# An antibody Fv on the helical face of a bacterial antitoxin

The surface we are covering is mostly helical, with a hydrophobic patch in the middle and acidic side chains around the rim. It belongs to a ribbon-helix-helix domain protein, the antitoxin component of a bacterial toxin-antitoxin system.

Here is the target: MLSMSELAMNPNRKVKTKCYGEVRVWADREEAKAFFLEAMMNSDGSEHDRYSGIYIQLENGLDFCTDEDEED

And here is our starting antibody Fv: VH: QVQLQQSGPRLVRPSQTLSLTCAISGDSITSKFTFWNWIRQSPSRGLEWLGYTLYFPSWRNDYAVSVKSRITVNPDTSRNQFTLQLNSVTPEDTALYYCARSKVLRGFDYWGQGTLVTVSS VL: QSALTQPASVSGSPGQSITISCTGTSSSNLGRKYLSWYQQHPDKAPKVLLYYGSNLISGVSSRFSGSKSGNTASLTISGLQAEDQADYHCSSYLGRGYIVFGGGTKLTVL

Predicted complex (target, then binder):
């Protein structure tokens, strides 16, 4: 099993997100980006900040994206 | 290179509809994760975002609260352009109008040339 | 009313560093990830300089830098040059597609 750090540093690996404690594995990065864009567009306040933080991590090429380091 | 070319009338009478068009070259109006915006600028209000159209997963819009009851932004995929309609204008709507592209969370990276619209009797 | 407050004007001499502030009125308006800065010369459209508060747009001089402390973001221009004379705007994205701009700052290079 790959560590969370190894998954985050391997761009050819599946993309994973952790948001509100829930871990998801995505078929590809575009699918994850689409989900978090929809979540951003339907939220405000701290929820929006968390979803936007994950979207930015996805855009920057990270393979493990989390809201835990993006809390306000 | 992405280029946005604006067109439309520069003088509009009070109570009429302001209509502007933005033609896109070097990109597609249906590009993923891409917003097509209208923004205006006046000495009294500065830069003011008005609204966008977005293809995601179908056409959707959001508008600034201050104009939401009067504004429509319409895409036209066949001409690769989008329009602004602002109804029931008053002199307070006199401004320099811009169209602009934005990528998600990356700001407005391409702007039209601007159209100064005067609302006057 | 604007949710982002900027000084109306600032000035500096060639070679100096100057800072332009952008202050929010609520804690969520100035999340670091959403802040962008624009330069606007007379009779031209704005040009984006920075996004995410401090990330340079490709092709923008590294003399431009951004930072945030508390509810105030700052644009710093080092090694001030005559062509930096322009209006500068901050902007933040607030969710649901809602975007707000600061009132703008006129920079005069003396």
């Amino acid at each position: 099993m790959l560590s969370m750090s190894e998954l985050a540093m391997n761009p050819n690996r599946k993309v994973k997100t952790k948001c509100y404690g829930e871990v998801r594995v995505w078929a590809d990065r575009e699918e994850a980006k689409a989900f978090f864009l929809e979540a951003m567009m339907n939220s405000d306040g701290s929820e929006h900040d968390r979803y936007s933080g994950i979207y930015i991590q996805l855009e920057n090429g990270l393979d493990f994206c989390t809201d835990e380091d993006e809390e306000d | 290179q992405v280029q946005l070319q604006q067109s439309g009338p520069r003088l509009v009478r009070p109570s009429q509809t302001l209509s502007l068009t933005c033609a896109i070259s070097g990109d597609s109006i249906t590009s993923k994760f891409t917003f097509w915006n209208w923004i205006r600028q006046s000495p009294s209000r500065g830069l003011e975002w008005l609204g966008y159209t977005l293809y995601f997963p179908s056409w959707r819009n959001d508008y600034a609260v201050s104009v939401k009851s009067r504004i429509t932004v319409n895409p036209d995929t066949s001409r690769n352009q989008f329009t602004l309609q602002l109804n029931s204008v008053t002199p307070e709507d006199t401004a320099l109008y811009y169209c602009a592209r934005s990528k998600v969370l990356r700001g407005f990276d391409y702007w039209g040339q601007g159209t100064l619209v005067t609302v006057s009797s | 009313q604007s949710a982002l407050t900027q000084p109306a004007s600032v000035s500096g001499s060639p070679g100096q560093s100057i800072t332009i502030s952008c202050t929010g009125t609520s804690s969520s308006n100035l999340g670091r990830k959403y802040l962008s800065w624009y330069q606007q010369h007379p009779d031209k459209a704005p040009k984006v300089l920075l996004y995410y508060g401090s990330n340079l747009i490709s092709g923008v001089s590294s003399r431009f830098s951004g930072s945030k402390s508390g509810n105030t973001a700052s644009l710093t221009i080092s090694g001030l040059q005559a062509e930096d004379q322009a209006d500068y705007h901050c902007s933040s994205y607030l969710g649901r597609g809602y975007i707000v701009f600061g009132g703008g700052t006129k920079l005069t290079v003396l």

Every structure and outcome here is computed, and none is measured. Antibody residues carry HC or LC, for heavy or light chain, and are numbered sequentially along each chain; unlabelled residues are the target's. Each mutant is built on the running best and compared with it.

## The second heavy loop and third light loop

We begin with HC Phe56 to Ile and LC Gly95 to Asp. This mutant ranks far lower. The original ring rests on Ala34, Leu37 and Glu38, while the glycine grazes Ser43 and His48. The mutant cannot be placed reliably, so we have no new contacts to explain why.

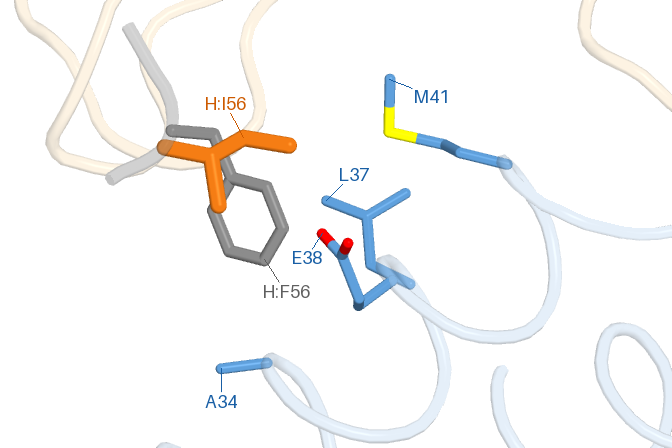
HC Phe56 to Ile, overlaid on the earlier pose, with the old side chain gray, the new one orange, and target Ala34, Leu37, Glu38 and Met41 blue. Dashes in these pictures mark polar contacts in a single prediction; the discussion ignores those that don't recur across predictions.

Now take LC Leu94 to Asn with LC Arg96 to Lys. The pair comes out ahead in the prediction and becomes the running best. LC position 94 has no lasting contact before or after, and the lysine only brushes Ser43 and Asp44, giving up arginine's salt bridge to Asp44. These contacts do not explain the gain.

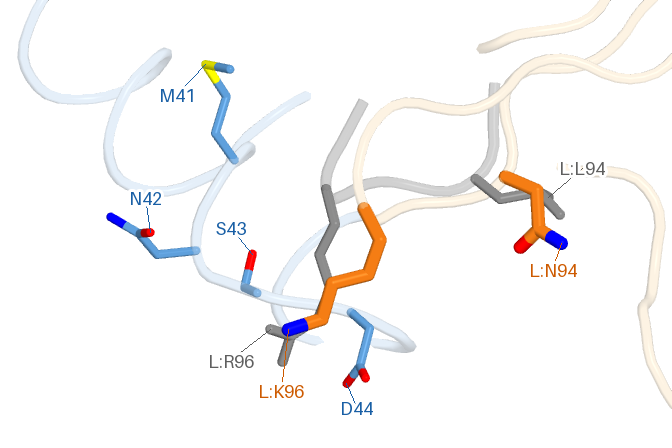
LC Arg96 to Lys and LC Leu94 to Asn, with target Ser43 and Asp44.

HC Phe56 to Val with LC Gly95 to Met is predicted to be very harmful. The antibody shifts: valine leaves the ring's site to graze Arg13, Gly61 and Leu62, and methionine skims Leu37, Tyr55 and Glu59. HC Phe33 loses Leu37 and Tyr55, and HC Arg60 its salt bridge to Glu38. Perhaps branched side chains replace a flat ring poorly, although both such mutants also change LC Gly95.

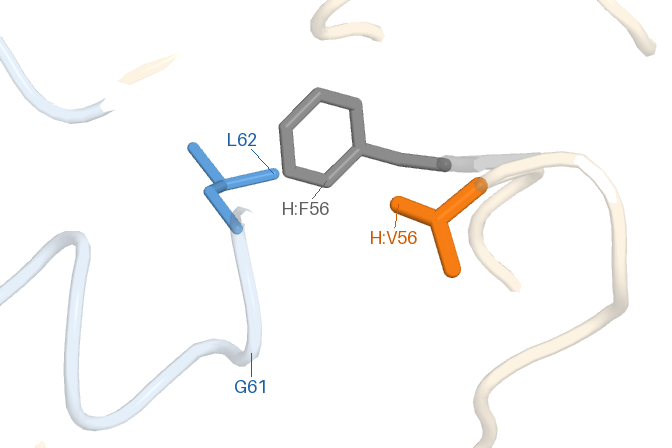
HC Phe56 to Val near target Gly61 and Leu62, with the old binder overlaid on the new pose.

## The rim and its aromatic contacts

With LC Tyr34 to Arg and LC Gly95 to Gln, the design ranks lower. Tyrosine hydrogen-bonds to His48, Asp49 and Ser52; arginine narrows this to Asp49, adding a salt bridge. Glutamine makes a backbone hydrogen bond with Gly45, but the heavy chain's third loop loses contacts with Leu37, Met40 and Glu59, which may outweigh these additions.

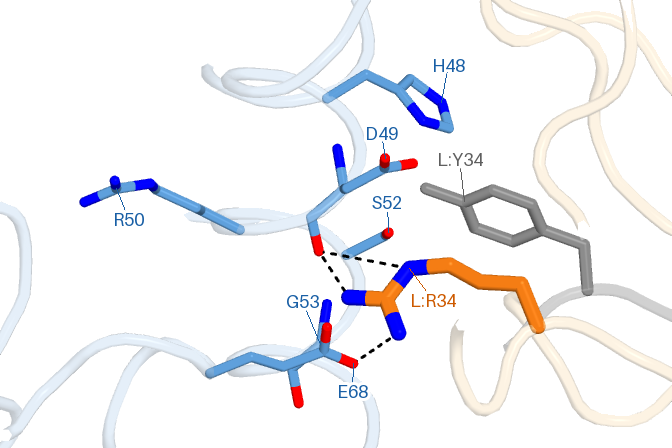
LC Tyr34 to Arg, beside target His48, Asp49 and Ser52.

What about HC Phe35 to Tyr with LC Tyr52 to His? It comes out far behind in the prediction. Beforehand, the phenylalanine just reaches Leu37 and the tyrosine lies against Ile56. Both replacements add polarity near hydrophobic residues, a possible cost that we cannot check without a dependable pose.

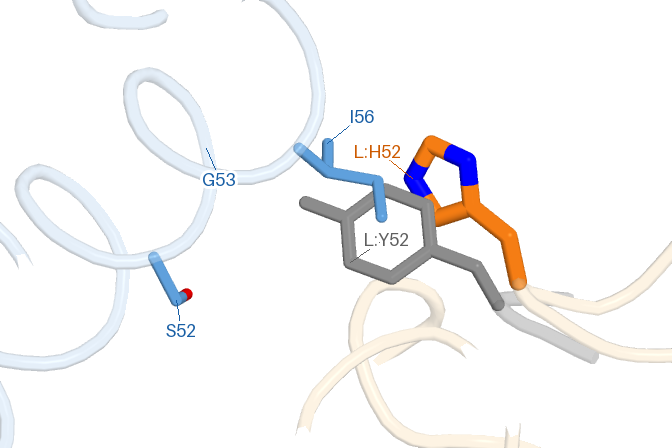
LC Tyr52 to His, overlaid on the earlier pose near target Ser52, Gly53 and Ile56.

Combining HC Arg60 to Tyr with LC Tyr93 to Arg ranks much lower, and the placement is uncertain. In the running best, HC Arg60 pairs with Glu38 and leans on Met41, while LC Tyr93 meets His48. A neutral tyrosine cannot supply that salt bridge, which may contribute.

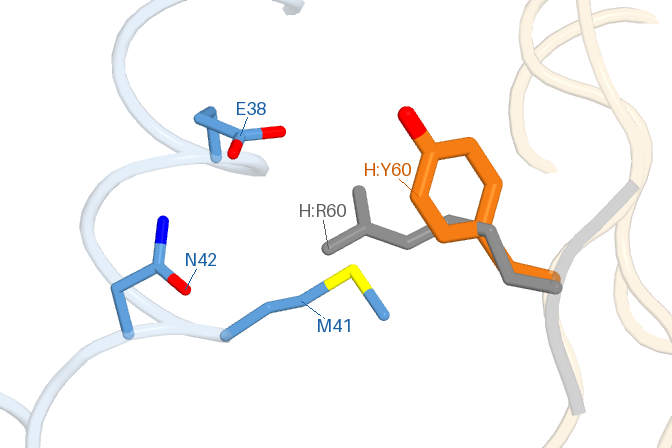
HC Arg60 to Tyr, set on the earlier pose beside target Glu38, Met41 and Asn42.

Next come HC Val104 to Ile and LC Lys33 to Tyr, together predicted to be strongly harmful. Isoleucine keeps valine's contacts with Leu37, Met40 and Tyr55. Tyrosine settles against Asp49, Ser52, Gly53 and Ile56, where lysine made only glancing contact. HC Phe33 loses Glu30, but that hardly explains so large a drop. Notice that added packing need not improve a design.

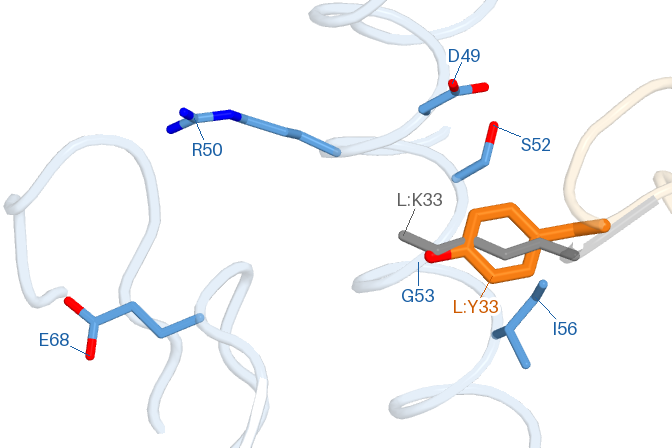
LC Lys33 to Tyr, with target Asp49, Ser52, Gly53 and Ile56.

The mutant carrying HC Tyr52 to Leu and LC Tyr52 to Glu ranks far lower. The heavy-chain ring only skims Met41, whereas the light-chain ring covers Ile56. A carboxylate probably suits that hydrophobic spot poorly, especially on an acidic target, but no trustworthy pose emerges.

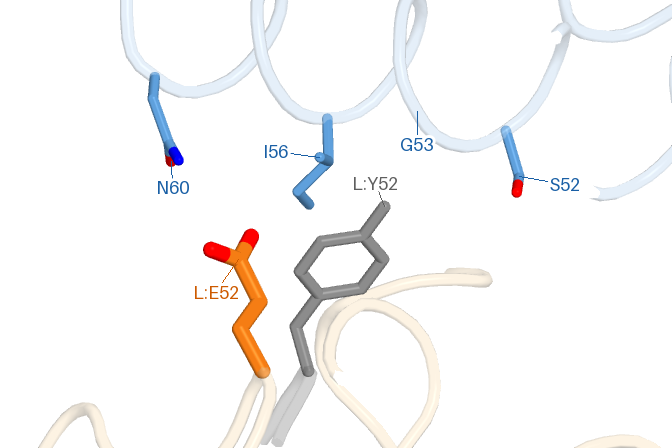
LC Tyr52 to Glu, superimposed on the earlier pose near target Ile56 and Asn60.

## The patch around Leu37

HC Val104 to Phe with LC Tyr52 to Thr comes out behind in the prediction. Phenylalanine keeps Met40 but loses Leu37 and Tyr55, and the short threonine lets go of Ile56. The antibody moves: LC Tyr34 picks up Ile56, while HC Arg106 loses its salt bridge to Glu59. The new ring may be too bulky for valine's place.

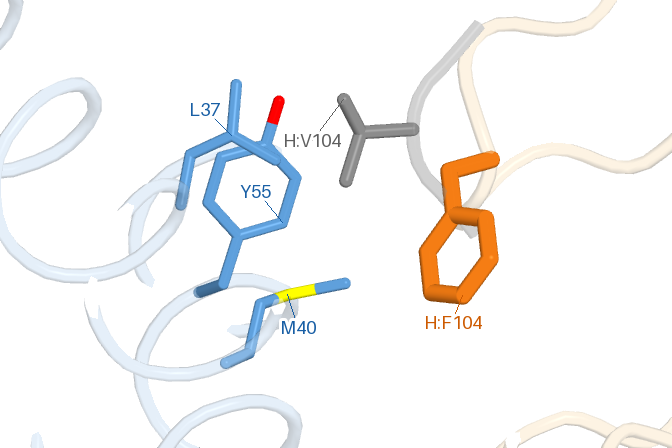
HC Val104 to Phe, with target Leu37, Met40 and Tyr55.

For HC Phe33 to Lys with HC Val104 to Leu, the predicted harm is large, and the pose is unresolved. The original ring spans Glu30, Lys33, Ala34, Leu37 and Tyr55, sharing the last two with the valine. A flexible, charged lysine seems a poor substitute, though the leucine may also matter.

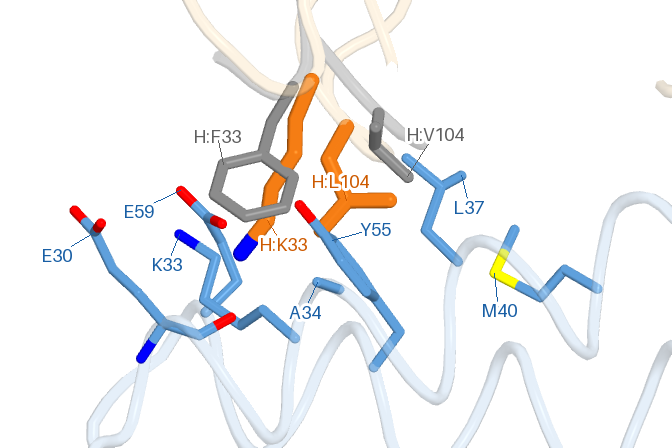
HC Phe33 to Lys and HC Val104 to Leu, overlaid on the earlier pose around target Ala34, Leu37 and Tyr55.

Consider HC Phe56 to His with LC Gly97 to Met. This mutant ranks higher and becomes the running best. Histidine keeps a flat ring on Ala34 and Leu37, gives up Glu38 and Met41, and hydrogen-bonds to the backbone of Ala34. Methionine reaches Met40 and Met41, where glycine had no stable contact.

Elsewhere, HC Phe35 gains Leu37 and LC Lys96 forms a backbone hydrogen bond with Ser43, while HC Val104 loses Met40 and LC Tyr93 loses His48. Either histidine's hydrogen bond or methionine's hydrophobic cover could help; we cannot separate them.

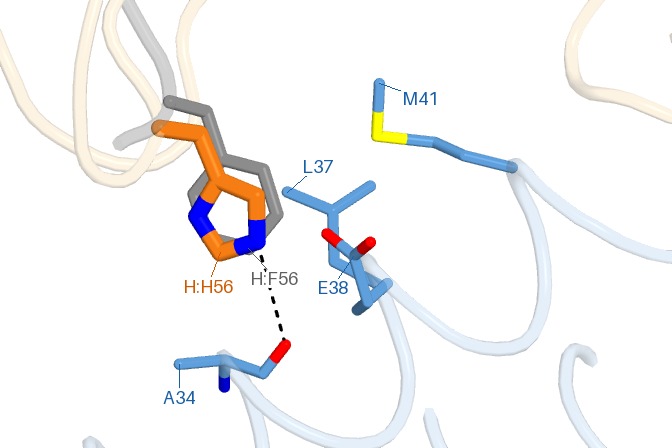
HC Phe56 to His, beside target Ala34, Leu37, Glu38 and Met41.

On that background, HC Val104 to Ala with LC Gly31 to Asp ranks lower. Alanine retains Tyr55 but no longer reaches Leu37, so it may be too small. LC position 31 has no persistent contact either way. Among other rearrangements, LC Tyr34 loses Ser52 and LC Lys96 its bond to Ser43.

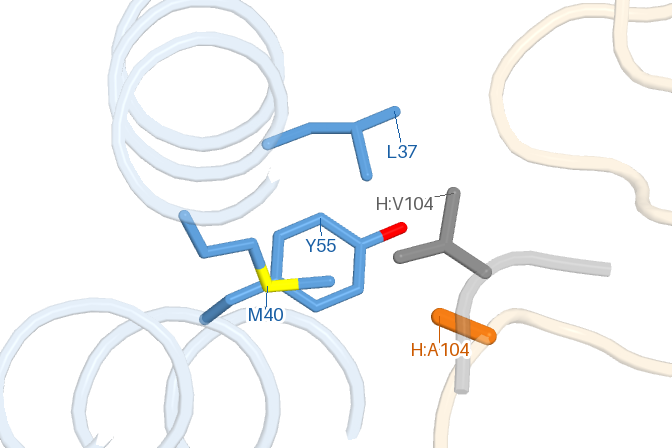
HC Val104 to Ala, with target Leu37, Met40 and Tyr55.

## The surfaces around Tyr55 and Glu38

HC Leu105 to Arg plus LC Lys33 to Glu falls far behind in the prediction. Leucine nestles among Met40, Ser52, Tyr55 and Ile56, while the lysine merely brushes Ile56. Burying a charge in leucine's place is plausibly costly, but we have no reliable structure to show it.

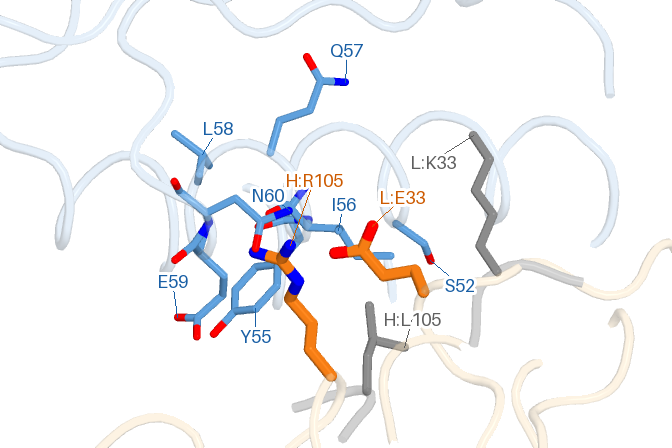
HC Leu105 to Arg and LC Lys33 to Glu, placed on the earlier pose near target Ser52, Tyr55 and Ile56.

Pair HC Arg60 to Leu with HC Leu105 to Trp, and the design ranks much lower. The new leucine keeps Met41 but cannot form the salt bridge to Glu38. Tryptophan holds Met40, Ser52 and Ile56 yet, for all its size, loses Tyr55. Either loss could matter.

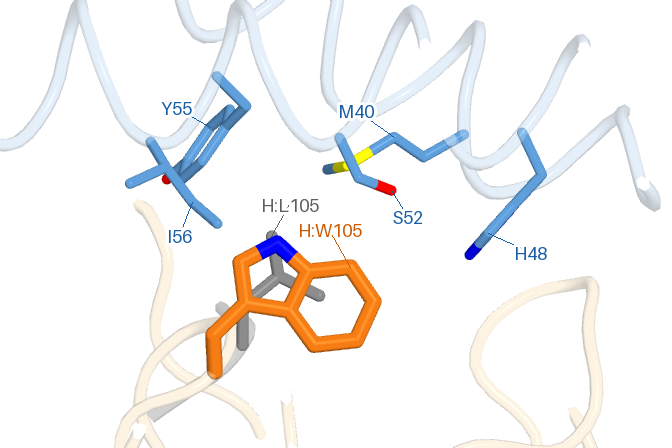
HC Leu105 to Trp, among target Met40, Ser52, Tyr55 and Ile56.

HC Phe33 to Ile with HC Arg60 to Tyr is predicted to be severely harmful. It removes both the broad ring over Leu37 and Tyr55 and the charge facing Glu38. With no credible placement, we cannot say what takes over.

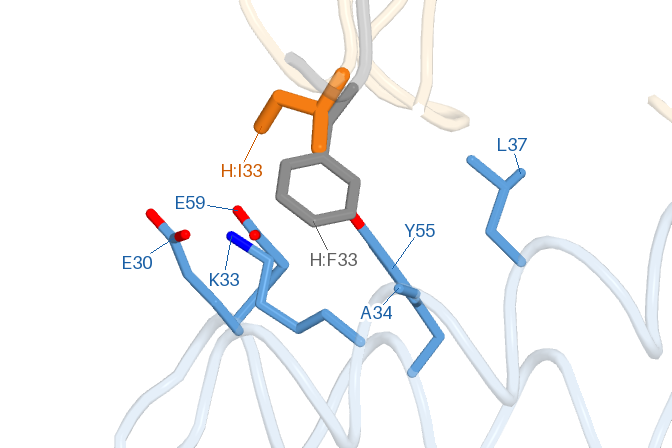
HC Phe33 to Ile, overlaid on the earlier pose beside target Glu30, Leu37 and Tyr55.

## The whole interface

The overall best carries LC Leu94 to Asn, LC Arg96 to Lys, LC Gly97 to Met and HC Phe56 to His. It ranks far higher than the start, with a confidently predicted interface.

Here is its sequence: VH: QVQLQQSGPRLVRPSQTLSLTCAISGDSITSKFTFWNWIRQSPSRGLEWLGYTLYHPSWRNDYAVSVKSRITVNPDTSRNQFTLQLNSVTPEDTALYYCARSKVLRGFDYWGQGTLVTVSS VL: QSALTQPASVSGSPGQSITISCTGTSSSNLGRKYLSWYQQHPDKAPKVLLYYGSNLISGVSSRFSGSKSGNTASLTISGLQAEDQADYHCSSYNGKMYIVFGGGTKLTVL

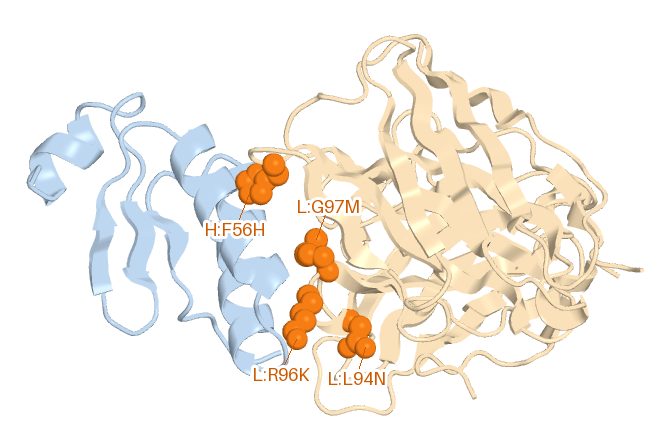
The final complex, with the target pale blue, the binder pale orange and side chains that differ from the start as orange spheres.

So what does this target want? Because the replacements come in pairs, preferences at single positions are inferences. At the centre, the predictions favor closely fitted hydrophobic side chains: aromatic HC Phe33 and compact HC Val104 on Leu37 and Tyr55, with HC Leu105 and LC Tyr52 on Ile56. They also favor a hydrogen-bonding ring, HC His56, together with flexible LC Met97 over Met40 and Met41.

Around the rim, they favor keeping HC Lys32, HC Arg60 and HC Arg106 opposite Glu30, Glu38 and Glu59, and LC Tyr34 hydrogen-bonded to Asp49; the salt bridge to Asp44 appears dispensable. They argue against putting charge on the hydrophobic patch, resizing HC Val104, enlarging HC Leu105, replacing LC Gly95, or trading the contacting rings for branched side chains.